# Fitting a nanobody to the S1 domain of Rrp4

This site on the S1 motif domain of Rrp4, an exosome complex component from Thermofilum pendens, posed a mixed chemical problem. Aromatic rings, which favor being covered, lay beside acidic side chains and backbone groups, which are costly to bury without polar partners.

Everything said here about binding, structures and outcomes alike, was computed rather than measured.

Target sequence: GHIVVGKVVDIGFTSWEVDINSPYVAVLPVSEVTSRPVTISRNELSRILDVGDLILAKIVSFDLSKDPVLTIK

Starting nanobody: EVQLVESGGGLVQPGGSLRLSCAASGFTVSTSSMAWFRQAPGKEREFVAESYGGDSILYGASVVGRFTMSRDDSKNTVYLQMNSLRAEDTAVYYCAARVRVSPLRRRSYWGQGTLVTVSS

Here is the predicted structure of the unmutated complex.
């Protein structure tokens, strides 16, 4: 997987949605950010990463028919 | 016209098992984030499980080890297998999806819910 810089543009159920300057927005699941159990809510996710934050991430999904999946681990 | 239709709820005794189904239409489950939430009377909606379309499934702490989420792509349907049920699992269970509506935007869709009652 390639390393990219992305910008958080929205928060999903248990993930962040990240613009990596690709045709489709990428998904950063909470499981790819932390191994610790977290209370799942928009408020708790936004305390970790919020809309507008820049991140350095690696692309881990190989399914070209879907959105890219990212990790920061 | 995205639709999510839950089924399989009902009355079950503590320690029992139940399988919920969520039939999806208007989008493909295998290329979407699919999730289960639940809401007990008088409480806020609680996360239960989410699949991001790959092998990774995230479970809520209160259900990990007891509930299993799975997917049948040929039926465009997701499932929630609930084992070792407890009274505190009593809730309306909702299927939800994050569906791509444009290249850079997704939207959340919710089903109507199915009631699970765990009582002796």
């Amino acid at each position: 997987g390639h390393i990219v810089v992305g910008k958080v543009v929205d928060i999903g159920f248990t993930s962040w949605e990240v613009d990596i300057n690709s045709p489709y927005v990428a998904v950063l699941p909470v499981s790819e950010v932390t191994s610790r159990p977290v209370t799942i809510s928009r408020n708790e996710l936004s305390r970790i990463l919020d809309v507008g934050d820049l991140i350095l991430a690696k692309i881990v999904s190989f399914d070209l028919s879907k959105d890219p999946v990212l990790t920061i681990k | 016209e995205v639709q999510l239709v839950e089924s399989g709820g009902g009355l079950v005794q503590p320690g029992g098992s139940l399988r919920l189904s969520c039939a999806a239409s208007g989008f493909t489950v295998s290329t979407s984030s699919m999730a289960w939430f639940r809401q007990a009377p008088g409480k806020e909606r609680e996360f239960v499980a989410e699949s991001y379309g790959g092998d990774s499934i995230l479970y809520g702490a209160s259900v990990v080890g007891r509930f299993t989420m799975s997917r049948d792509d040929s039926k465009n349907t997701v499932y929630l297998q609930m084992n070792s049920l407890r009274a505190e699992d009593t809730a309306v269970y909702y299927c939800a999806a994050r569906v791509r509506v444009s290249p850079l935007r997704r939207r959340s869709y919710w089903g109507q819910g199915t009631l699970v009652t765990v009582s002796s």

Numbering is sequential along each chain and follows no antibody scheme. At the start, the nanobody surrounded the target's Phe13 with framework and loop residues, hydrogen-bonded to its Thr14 through CDR2, and met its acidic residues with CDR3 arginines. Each variant was built on the running best and compared with it.

## E50Y and R106N

With E50Y in CDR2 and R106N in CDR3, the nanobody was predicted to bind worse. Tyr50 lost the glutamate's hydrogen bonds to target Thr14, and binder Tyr52 lost its own. Asn106 replaced a salt bridge to target Asp67 with hydrogen bonds to Glu17 and Asp67. Either mutation could have been responsible, and neither was kept.

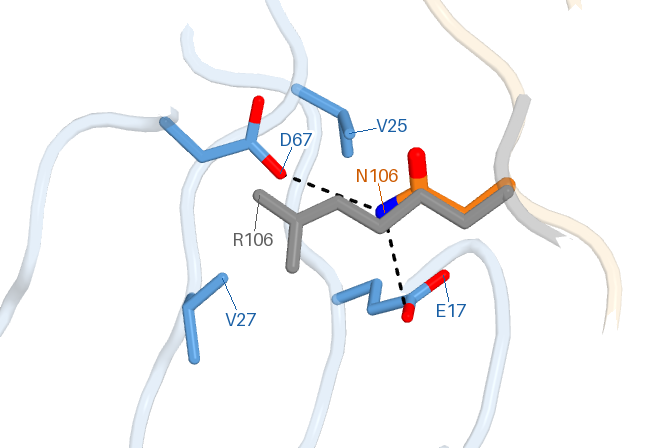
R106N, with the old side chain in gray, the new one in orange, and target residues including Glu17 and Asp67 in blue. Dashes in these pictures mark polar contacts in a single prediction; some don't hold up in repeat predictions, and the text doesn't count them.

## R100H

R100H in CDR3 made the modelled interaction stronger and gave a new running best. Histidine kept the arginine's contact with target Tyr24 and exchanged a salt bridge to Asp67 for packing and a hydrogen bond. A compact polar ring may suit this spot between an aromatic residue and an acid.

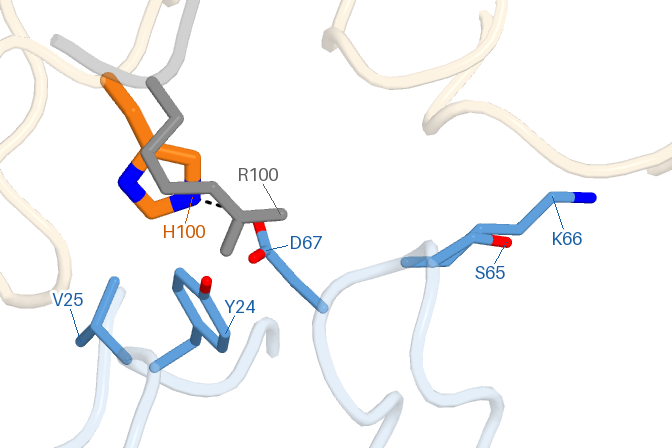
R100H beside target Tyr24 and Asp67.

## L58Y

The CDR2 mutation L58Y gave a better predicted binder and was carried forward. Leucine had reached only target Thr14, whereas tyrosine also lay against Val30 and Ser31 in a short helix. The extra coverage probably explained the gain.

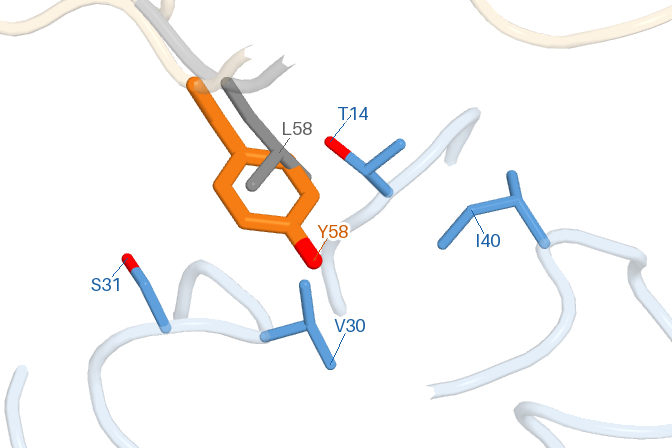
L58Y with target Thr14, Val30 and Ser31.

## T31A and R98I

Pairing T31A in CDR1 with R98I in CDR3 made binding far less likely, by the model, and both were dropped. The nanobody could no longer be placed reliably. Thr31 had only grazed the target, while Arg98 had formed salt bridges to target Asp10 and Glu17, making its loss the likelier cause, though the pair could not establish that.

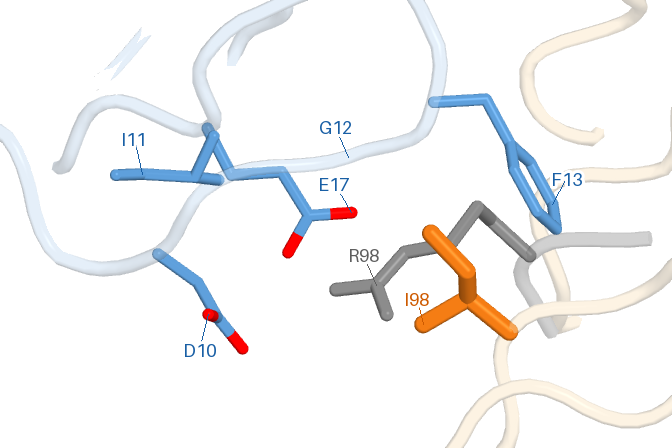
R98I near target Asp10, Phe13 and Glu17.

## T31Y

T31Y in CDR1 left predicted binding about the same and was not kept. Tyrosine rested against target Ser65, which threonine had only brushed, but this small contact apparently added little.

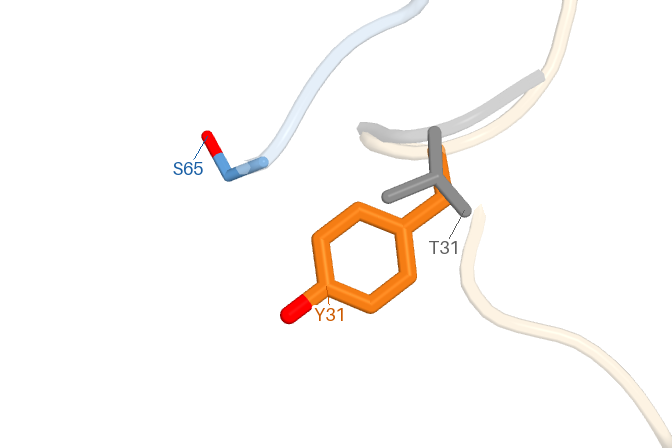
T31Y next to target Ser65.

## Y52H

The variant carrying Y52H in CDR2 was predicted to bind more weakly, so tyrosine stayed. Histidine still touched target Val27 and Pro29 but lost contact with Ser15 and both hydrogen bonds to Thr14. It was probably too short to stand in for the tyrosine hydroxyl.

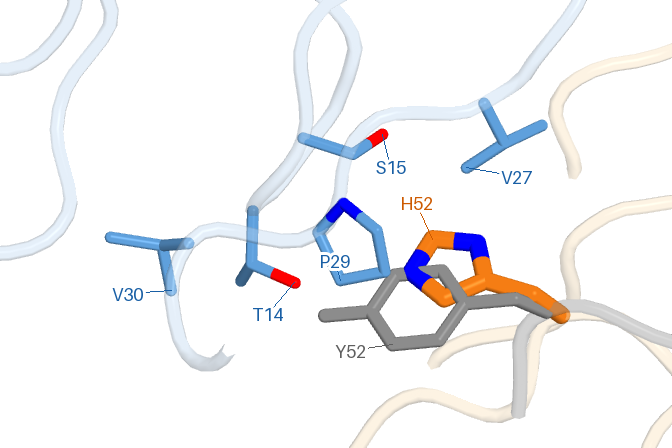
Y52H among target Thr14, Ser15, Val27 and Pro29.

## E50H

E50H in CDR2 produced a far poorer predicted binder and was discarded. Histidine preserved the glutamate's two hydrogen bonds to target Thr14, but binder Tyr52 lost its bond to that residue's backbone, and binder Ser108 came away from target Phe13. The ring may have disturbed its neighbors, or the missing charge may have mattered.

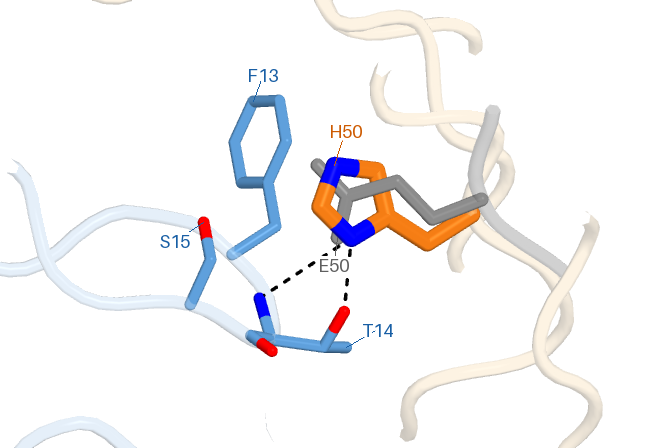
E50H beside target Phe13, Thr14 and Ser15.

## S30R and R106P

With S30R in CDR1 and R106P in CDR3, the model found binding much less likely, and neither was retained. No dependable arrangement of the complex emerged. Ser30 had scarcely met target Lys66, whereas Arg106 had salt-bridged target Glu17 and Asp67. Proline removed that charge and may have bent the loop, although a role for S30R could not be excluded.

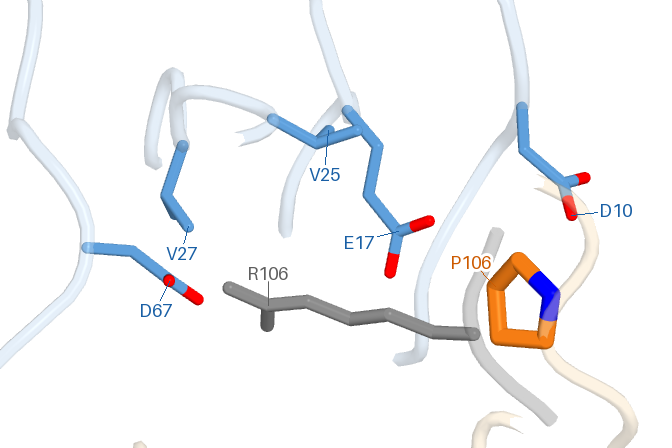
R106P near target Asp10, Glu17 and Asp67.

## S33L and S56Y

The modelled interaction got stronger with S33L in CDR1 and S56Y in CDR2, and both joined the running best. Neither serine had made a consistent contact. Leu33 now met the hydrophobic target Val27, which binder Tyr52 relinquished along with Ser15. Tyr56 lay against target Pro29 and Glu32 and hydrogen-bonded to Ser31 and Glu32. Both larger side chains added contacts, so neither could take sole credit.

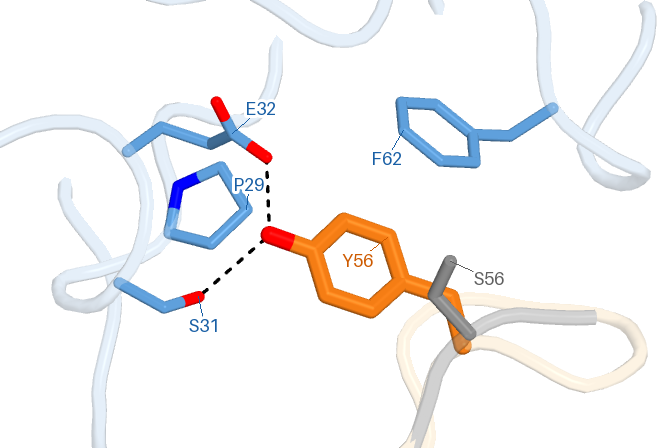
S56Y with target Pro29, Ser31 and Glu32.

## R98N

R98N in CDR3 was predicted to bind far worse and was rejected. The complex became too uncertain to assign new contacts. Arginine had covered target Gly12 and Phe13 while pairing with Asp10 and Glu17, and a short, neutral asparagine presumably could not do both jobs.

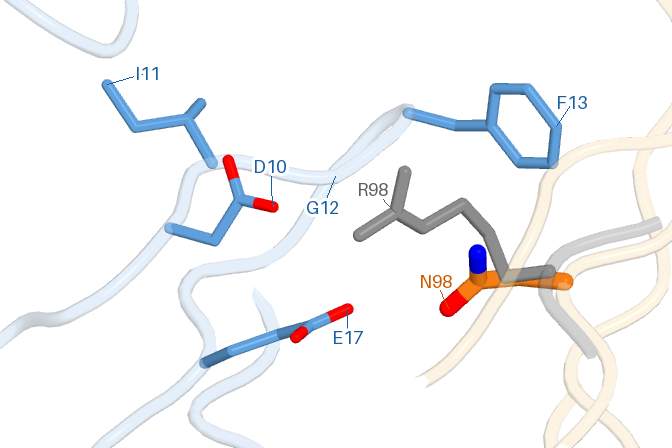
R98N among target Asp10, Gly12, Phe13 and Glu17.

## E50Q

After E50Q in CDR2, the modelled interaction was much weaker, and glutamate stayed. Glutamine retained both hydrogen bonds to target Thr14, but its packing moved from Phe13 to Thr14. Because the two side chains are nearly the same shape, the result suggested that the carboxylate itself mattered.

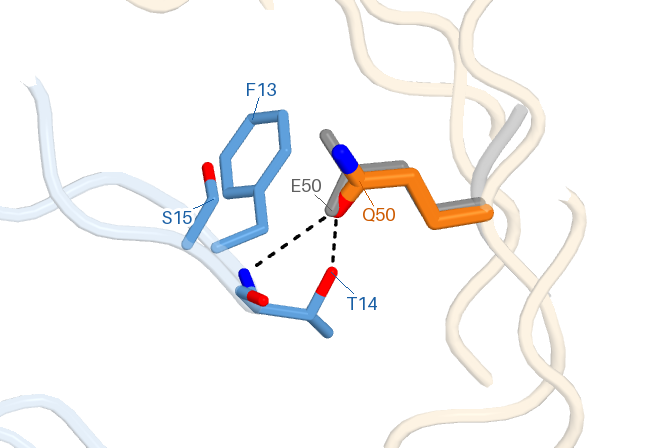
E50Q next to target Phe13 and Thr14.

## Y58T

Y58T in CDR2 made a much poorer predicted binder and was set aside. Tyrosine had spanned target Thr14, Val30 and Ser31, while threonine only skimmed Ser31. A hydroxyl without the ring's reach seemed to be of little use.

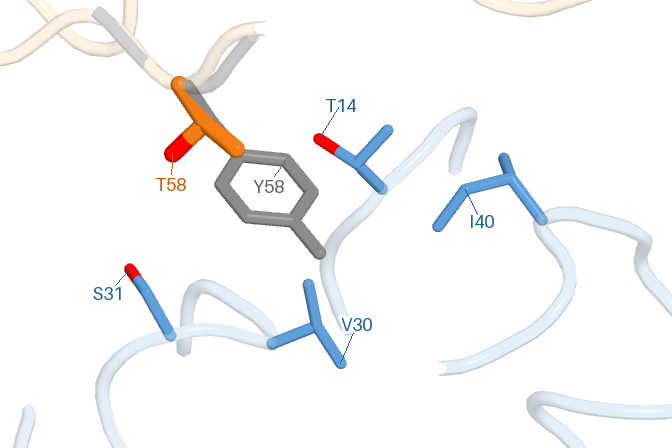
Y58T near target Thr14, Val30 and Ser31.

## P103M

Predicted binding was essentially unchanged by P103M in CDR3, so proline remained. Methionine kept both the contact with target Tyr24 and the hydrogen bond to Val25. That bond joined two backbones, which may explain why a different side chain was tolerated.

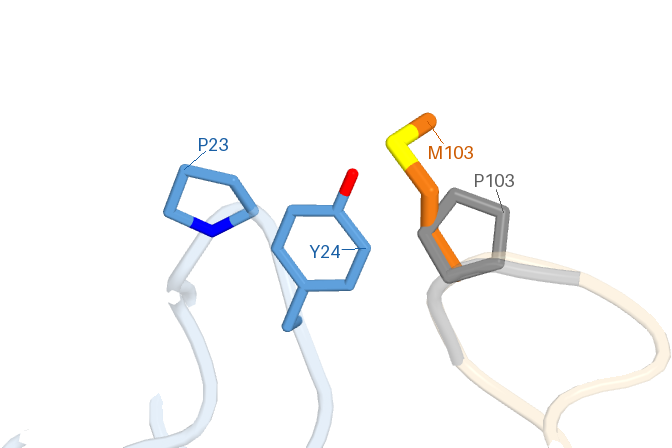
P103M beside target Pro23 and Tyr24.

## L104T

With L104T in CDR3, the nanobody was predicted to bind about as well, and the running best stood. Leucine's packing against target Tyr24 and Val25 gave way to glancing contacts with Pro23 and Val25, and binder His100 also left Tyr24. Those contacts apparently contributed little.

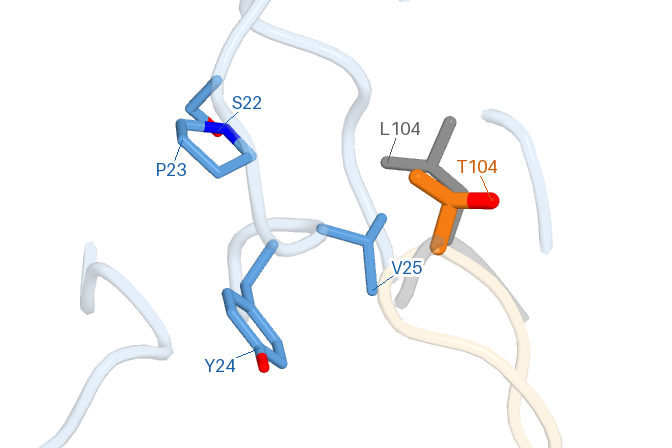
L104T with target Pro23, Tyr24 and Val25.

## Y58V

Y58V in CDR2 weakened the modelled interaction and was not adopted. Like threonine, valine gave up the tyrosine's broad contact and hardly reached target Ser31, again suggesting that size mattered. The contacts did not explain why valine cost less than threonine.

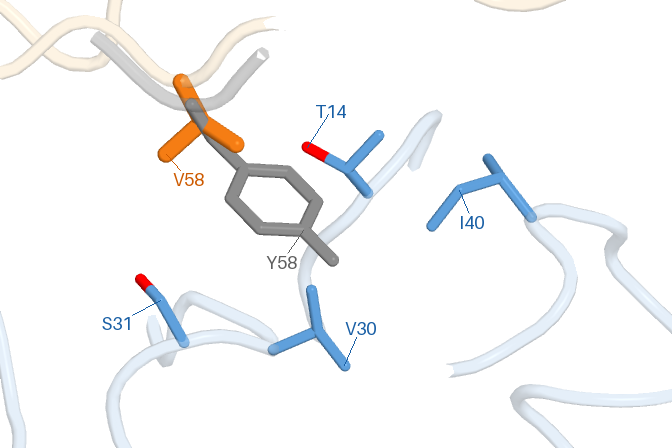
Y58V beside target Thr14, Val30 and Ser31.

## E50N

The E50N variant, mutated in CDR2, was predicted to bind far more weakly and was dropped. Asparagine kept a hydrogen bond to target Thr14 but lost the one to its backbone and the contact with Phe13. Binder Tyr56 also lost its hold on target Pro29 and Ser31. Shorter reach may have compounded the loss of charge.

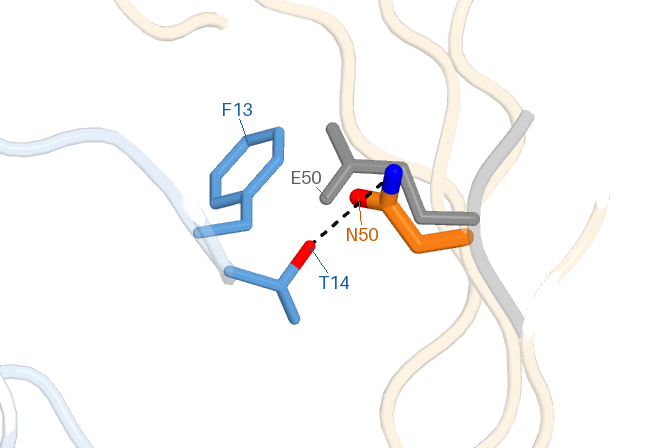
E50N near target Phe13 and Thr14.

## P103L and R106S

Together, P103L and R106S in CDR3 gave a far poorer predicted binder, and neither was kept. Leu103 lost the backbone hydrogen bond to target Val25, and Ser106 lost the salt bridges to target Glu17 and Asp67. The nanobody shifted, and its Glu50 lost a bond to the backbone of target Thr14. The earlier tolerance of methionine at 103 pointed toward R106S, but that mutation was never tested alone.

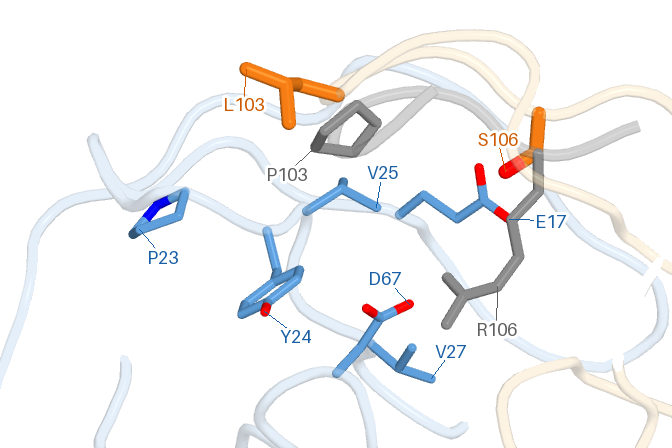
P103L and R106S with target Glu17, Tyr24, Val25 and Asp67.

## What this target wants from a binder

The best design overall carried S33L, S56Y, L58Y and R100H. It was predicted to bind far better than the starting nanobody, with a confidently modelled interface.

Final sequence: EVQLVESGGGLVQPGGSLRLSCAASGFTVSTSLMAWFRQAPGKEREFVAESYGGDYIYYGASVVGRFTMSRDDSKNTVYLQMNSLRAEDTAVYYCAARVHVSPLRRRSYWGQGTLVTVSS

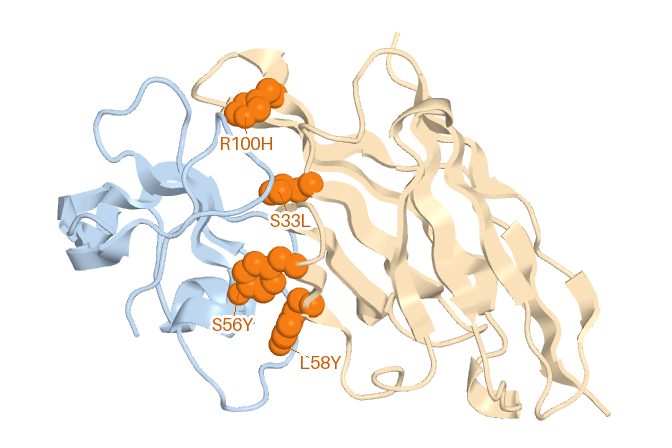
The final complex, with the target in pale blue, the nanobody in pale orange and the mutated side chains as orange spheres.

The predictions favored a polar core around the target's Phe13 and Thr14, backed by the nanobody's framework aromatics Phe37, Phe47 and Trp110, which were never varied. On the binder, that meant glutamate at 50 and tyrosine at 52 to hydrogen-bond with target Thr14, and arginine at 98 to pair with target Asp10 and Glu17. Arginine at 106 probably mattered too, though it was only changed in double mutants.

Around that core, the models preferred tyrosine at binder position 58 against the target's helix, histidine at 100, and leucine at 33 together with tyrosine at 56. Binder positions 31, 103 and 104 each tolerated a single substitution without benefit. The predictions argued against small side chains at 58, histidine at 52, and removing the charge at 50, 98 or probably 106. At 50, even replacements that kept both hydrogen bonds were predicted to bind far worse.